Client: The target is the Inhibitor I9 domain-containing protein from Cannabis sativa.

Target sequence: MAMADENSSSSSIHIIYTEQPPNNEEPKAYHIGILASVLGSEAAAKEALAYSYTNSASGFSAKLTPQQVALLSKDPRVLQVLPNRKMELHSGKNKAIGMLH

Starting minibinder: SNYKRTKKELIDDLFDIAFGIYKNPEKVDELEEKYEDVREQFEEVDEDDEDYELLREIVELLYEIFLELKS

In silico complex, binder last:
Amino acid sequence: MAMADENSSSSSIHIIYTEQPPNNEEPKAYHIGILASVLGSEAAAKEALAYSYTNSASGFSAKLTPQQVALLSKDPRVLQVLPNRKMELHSGKNKAIGMLH
Amino acid sequence: SNYKRTKKELIDDLFDIAFGIYKNPEKVDELEEKYEDVREQFEEVDEDDEDYELLREIVELLYEIFLELKS
């Protein structure tokens, strides 16, 4: 992908699965809140949120840097991030990530 | 399944497939078959569509995930 995000460590699309929103919280607002905790503001989160998914599961997609993925992976509201850091450790042999341009 | 998906159904099915990888990794072959069906229909989406880039990025992400799981 292009390095339009300022530096060498660019963001890429991730899928994040979360716990169901508690107390009937609106799902998109819940996803924005989680994303904002990593991006530093709701405004940044709203801009970065690509899709809010609520069906049999709760989740969203956003473009995230590896550092942001690491932070999200520690959040107790986050069940899984795809791809995760373990998958990226194997990508050196698969190299498809480096060919996303 | 051989039905035509709307763009919302395309992205929701991709999320369902990715969730299945998380919840039911033993069914990776079935999930990959569904993924191929979704990907074929994605190939018919107009590149000028406002949802094209999101769909493409998620299709490519799942491609990479299946590659990792089978390597």

Consultant: All structures and binding effects here are model predictions, and experiments might show something different.

Client: What does p.Phe15Asn/p.Asp16Phe do to the binder?

Consultant: It is predicted to bind much more weakly. Phe15, on the binder's first helix, lies against target Ile15, Tyr17, Tyr51, Tyr53, Phe60 and Ser61. Small, polar Asn keeps only Tyr53, while Phe16 gives up Asp16's hydrogen bond to that tyrosine. The binder shifts, and either loss could be responsible.

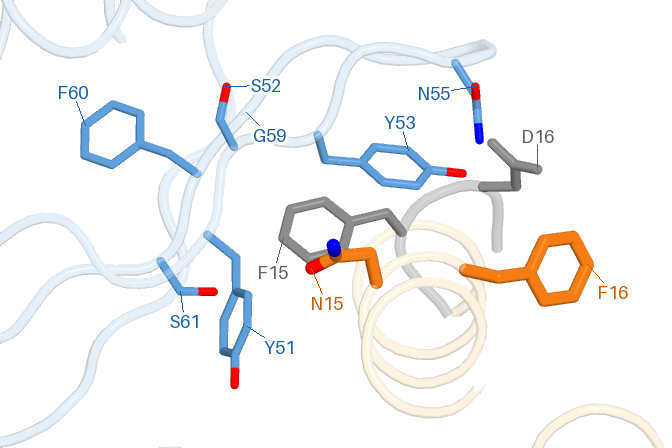
The p.Phe15Asn/p.Asp16Phe changes near target Tyr51, Tyr53 and Phe60, with old side chains gray, new ones orange and target residues blue. Each close-up shows one of several predicted models, with close polar atoms joined by dashes; the discussion ignores those that don't recur across predictions.

Client: How about p.Phe15Ile/p.Ala18Tyr?

Consultant: This design is predicted to bind far more weakly than the baseline. No reliable bound arrangement emerges, so I can only infer why: Ile lacks Phe15's broad ring, and Tyr may be too bulky where Ala18 sits against target Tyr17.

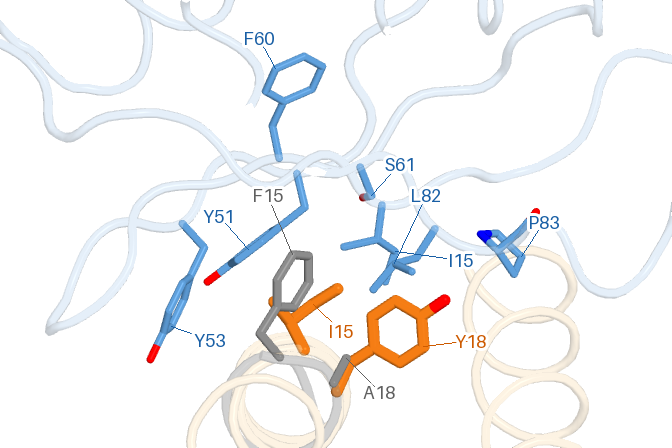
The p.Phe15Ile/p.Ala18Tyr changes amid target Ile15, Tyr51, Tyr53 and Leu82.

Client: And p.Lys8Tyr/p.Leu54Arg?

Consultant: Predicted binding is about the same. Lys8's hydrogen bond to target Tyr51 goes, and Arg54, on the third helix, only grazes target Ala50 and Tyr51, where Leu packed. The binder shifts, and those contacts appear dispensable.

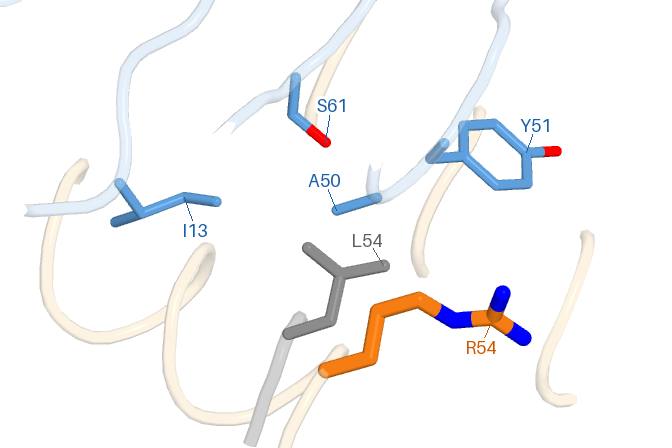
The p.Leu54Arg change beside target Ile13, Ala50 and Tyr51.

Client: What happens with p.Phe19Arg/p.Glu57Ala?

Consultant: The prediction is essentially unchanged. Phe19's contacts with target Tyr17 and Ala57 give way to a hydrogen bond from Arg19 to target Gln80. Binder position 57 loses its packing on target Ile13 and its salt bridge to target Lys63. However, the binder docks differently, so this says little about their value in the original arrangement.

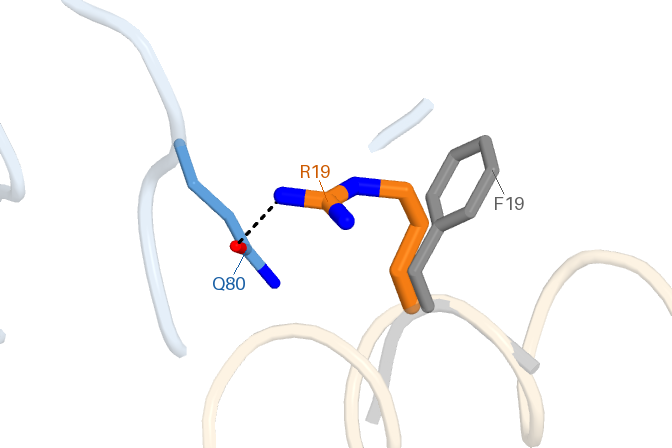
The p.Phe19Arg change near target Gln80, with the old binder overlaid on the new pose.

Client: What about p.Phe19Val/p.Leu61Arg?

Consultant: That pair is predicted to bind much more weakly. Val19 still touches target Tyr17 and Ala57 but lacks Phe19's backbone hydrogen bond to Tyr17. Leu61, on the third helix, covers target Ile15, Leu82 and Pro83, whereas Arg reaches only Pro83. A charge probably suits this nonpolar patch poorly.

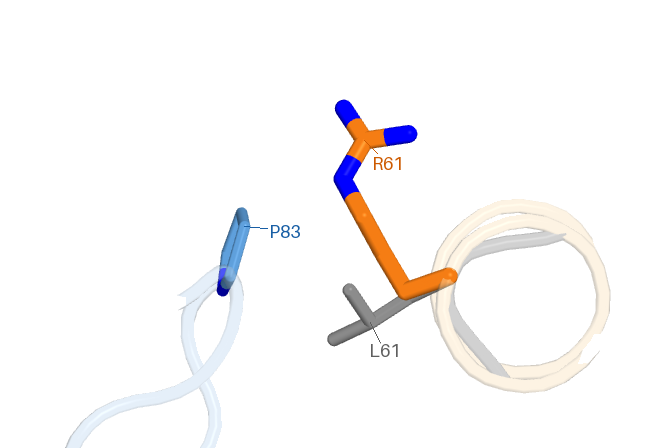
The p.Leu61Arg change near target Pro83, with the old binder overlaid on the new pose.

Client: How does p.Phe15Thr/p.Glu64Met fare?

Consultant: It is expected to bind more weakly. Thr15 retains only target Tyr53, and the binder shifts, bringing its Phe19 onto target Ile15, Ile16 and Tyr53. Position 64 makes no lasting contact either way, so the missing ring is the likelier cause.

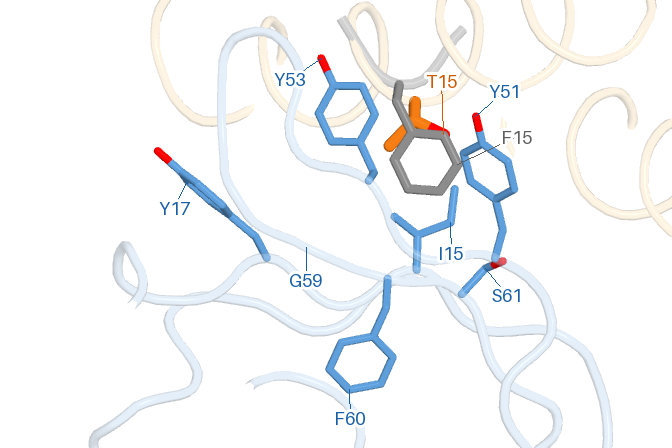
The p.Phe15Thr change amid target Ile15, Tyr17, Tyr51 and Tyr53.

Client: And p.Phe19Met/p.Glu57Asp/p.Ile58Gln?

Consultant: Together they are predicted to bind far more weakly. Met19 keeps Phe19's packing but not its backbone hydrogen bond to target Tyr17. The shorter Asp57 leaves target Ile13 and Lys63 for Asn84. Gln58, replacing a marginal Ile, packs on target Ile15 and hydrogen-bonds to Tyr53, but that apparently cannot compensate, and binder Phe15 slips off target Tyr51.

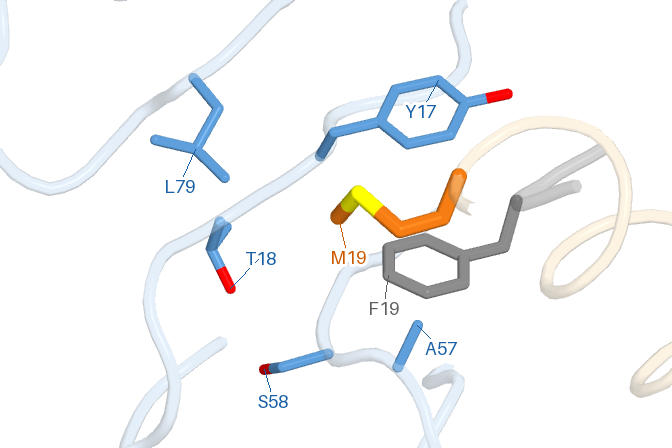
The p.Phe19Met change beside target Tyr17, Ala57 and Ser58.

Client: What comes of p.Ala18Asp/p.Tyr22Leu?

Consultant: This one is modelled to bind much more weakly. Asp18 adds a hydrogen bond to target Tyr17, and Leu22 contacts that ring instead of Tyr22's partner, target Gln80. The binder shifts, and its Phe15 loses a backbone hydrogen bond to Tyr17. Crowding a carboxylate into Ala18's place may cost more than the new bond returns.

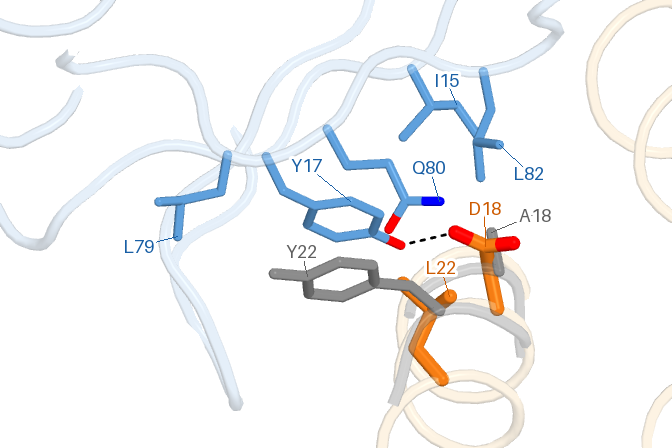
The p.Ala18Asp/p.Tyr22Leu changes near target Tyr17, Gln80 and Leu82.

Client: How about p.Phe15Ile/p.Leu61Asn?

Consultant: Compared with the baseline, it is predicted to bind far more weakly. Ile15 in the binder holds only target Tyr51 and Tyr53. Asn61 touches target Asn84 and hydrogen-bonds to the backbone of Pro83 and Arg85, abandoning target Ile15 and Leu82. Both helices lose nonpolar coverage, which polar bonds seemingly cannot replace.

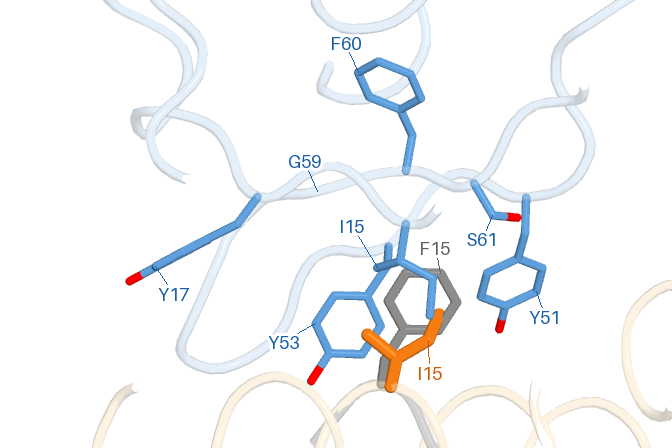
The p.Phe15Ile change amid target Ile15, Tyr17, Tyr51 and Tyr53.

Client: And p.Leu61Ser/p.Glu64Pro?

Consultant: The design is predicted to bind more weakly. Of Leu61's partners, little Ser keeps only target Pro83. Pro64, like Glu, has no stable target contact, but proline can distort a helix, so either change might explain the shifted binder.

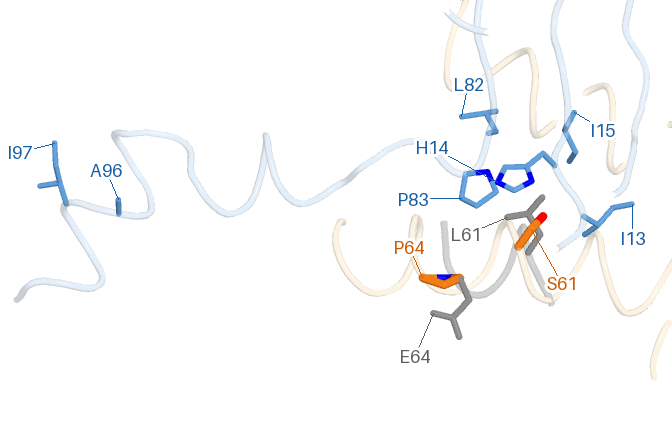
The p.Leu61Ser/p.Glu64Pro changes near target Ile15, Leu82 and Pro83.

Client: What does p.Ile11Trp/p.Phe15Ile give?

Consultant: It gives a design expected to bind more weakly. The larger Trp11 adds target Ala50 to Ile11's contact with Tyr51. The new isoleucine touches target Ile15, Tyr51 and Tyr53 but misses Tyr17, Phe60 and Ser61, suggesting that being hydrophobic is insufficient at binder position 15.

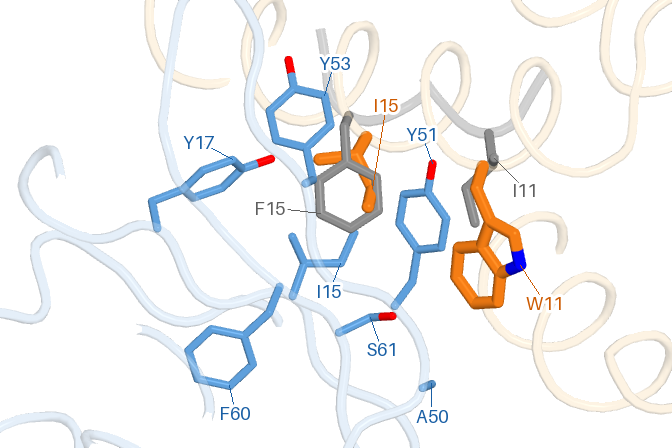
The p.Ile11Trp/p.Phe15Ile changes around target Ala50, Tyr51 and Tyr53.

Client: What about p.Asp12Glu/p.Glu60Arg?

Consultant: Predicted binding stays roughly level. The longer Glu12 keeps Asp12's packing on target Tyr53 but drops its hydrogen bond to Tyr51, and position 60 stays clear of the target. As the binder shifts, its Phe15 leaves target Tyr17 while its Ala18 and Phe19 gain target Ile15, perhaps balancing the losses.

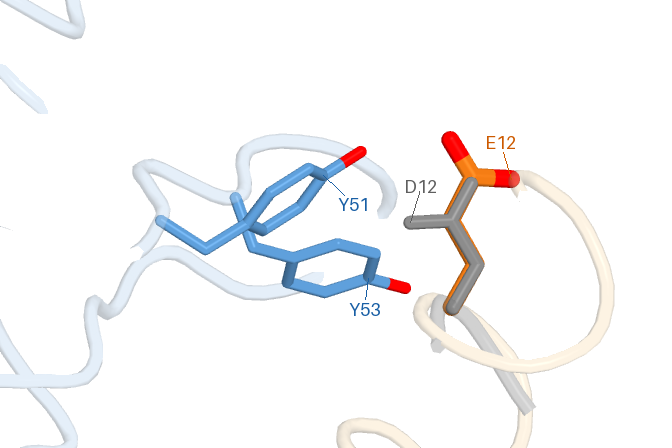
The p.Asp12Glu change beside target Tyr51 and Tyr53.

Client: And p.Lys8Tyr/p.Ser71Gln?

Consultant: It is predicted to bind about as tightly as the baseline. Tyr8 trades Lys8's hydrogen bond for packing on target Tyr51, plausibly an even exchange. At the binder's tail, Gln71 loses only Ser71's faint touch on target Asn94.

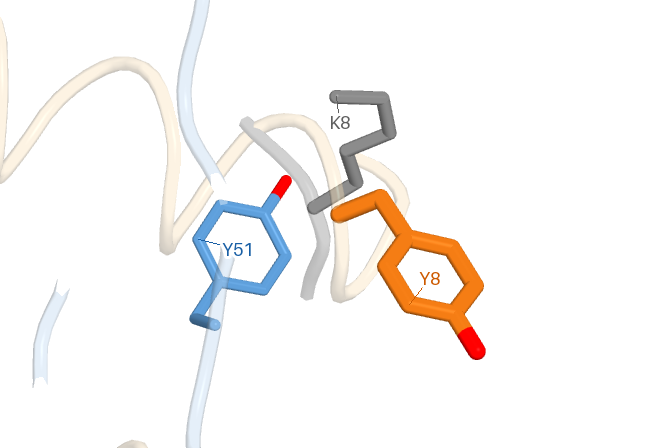
The p.Lys8Tyr change beside target Tyr51.

Client: How does p.Asp13Glu/p.Glu60Tyr do?

Consultant: This design is predicted to bind more tightly and becomes the baseline. Neither position contacts the target consistently, before or after, so the contacts leave the gain unexplained. Glu generally favors helices more than Asp, which might help the first helix.

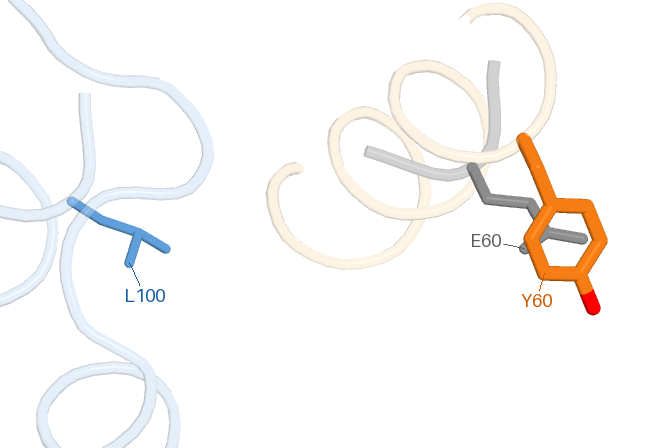
The p.Glu60Tyr change with target Leu100.

Client: What happens with p.Ile11Leu/p.Leu61Ile?

Consultant: The pair is expected to bind more tightly, so both changes carry forward. Leu11 rests on target Tyr51 as Ile did. In this baseline Leu61 touches target His14, Ile15 and Pro83, and Ile61 exchanges His14 for Ile13. Binder Leu54 also gains target Ile13 and Ala50. Better nonpolar fit may outweigh the loss of Glu57's salt bridge to target Lys63.

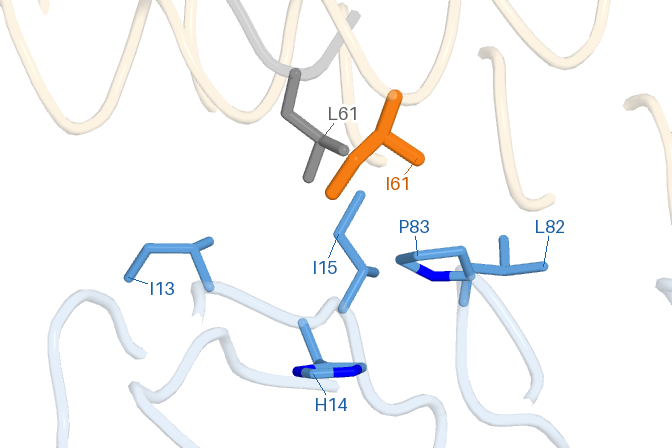
The p.Leu61Ile change amid target Ile13, His14, Ile15 and Pro83.

Client: And p.Ala18Gly/p.Ile21Thr?

Consultant: It is predicted to bind more tightly and replaces the baseline. Ala18 packed on target Tyr17, while Gly merely brushes Tyr17 and Leu82. Position 21 has no regular contact either way. Binder Tyr22 gains target Leu79, and binder Ile65 and Glu68 gain target Met87. Removing the methyl may let the helices settle, consistent with the setbacks in designs carrying Tyr18 or Asp18.

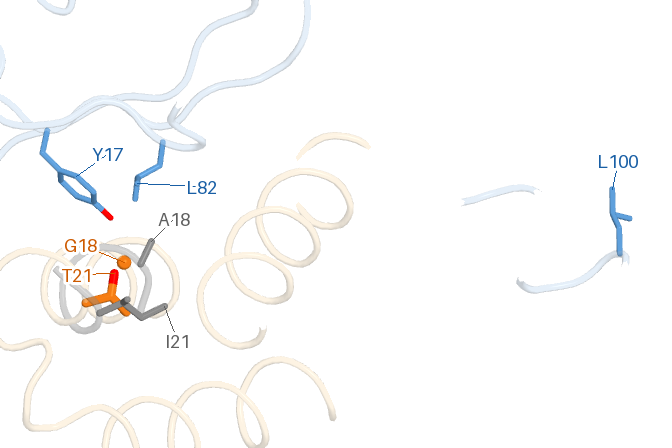
The p.Ala18Gly/p.Ile21Thr changes near target Tyr17, Leu82 and Leu100.

Client: What about p.Tyr22Leu/p.Ile65Glu/p.Leu67Glu?

Consultant: These changes yield a design predicted to bind more tightly, and they are kept. Leu22 retains target Gln80 and swaps Leu79 for Tyr17. Glu65 largely surrenders Ile65's packing on target Leu82 and Met87, and position 67 remains out of contact. Binder Phe15 slides from target Tyr51 and Phe60 toward Ala57, Ser58 and Gly59. No single change can be credited, but Leu22's success here suggests that Asp18, or the pairing, caused its earlier setback.

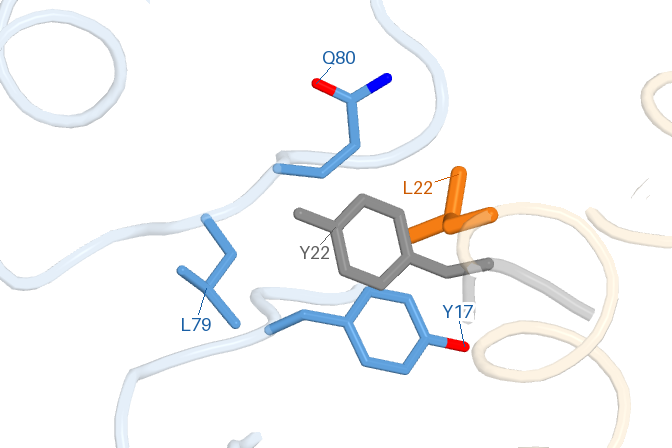
The p.Tyr22Leu change beside target Tyr17, Leu79 and Gln80.

Client: Which design is best overall?

Consultant: That one, which is predicted to bind far more tightly than the start, with a confidently modelled interface.

Its sequence: SNYKRTKKELLDELFDIGFGTLKNPEKVDELEEKYEDVREQFEEVDEDDEDYELLREIVYILYEEFEELKS

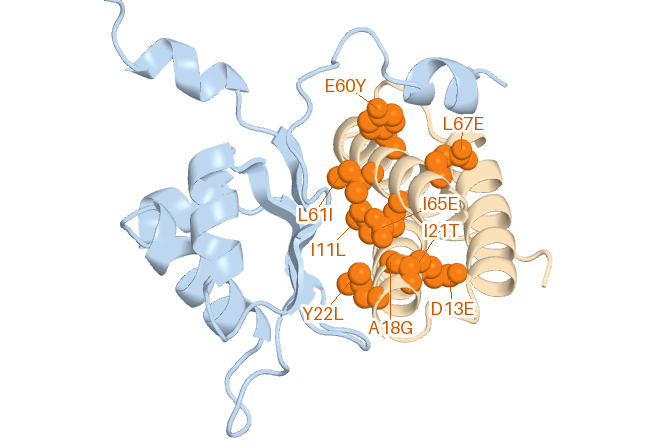
The final complex, with the target pale blue, the binder pale orange and side chains that differ from the start as orange spheres.

Client: So what does this target want from a binder?

Consultant: The predictions favor nonpolar coverage of its strands by the first and third helices. Binder Phe15 appears central, spanning target Ile15, Tyr17 and Tyr53, and every design replacing it is predicted to bind more weakly. Phe19 and Leu22 also rest on target Tyr17, where binder position 18 seems best kept tiny. Leu11 and Asp12 engage target Tyr51.

On the third helix, position 61 favors an aliphatic side chain, with Ile covering target Ile13, Ile15, Leu82 and Pro83. Binder Leu54, Glu57 and Ile58 flank that patch, and Tyr60 ultimately reaches target Met87 and Lys95.

Since all changes came in groups, these preferences are inferences. The predictions argue against losing the ring at binder position 15, putting bulk or charge at 18, making 61 polar, or trading nonpolar packing for extra hydrogen bonds.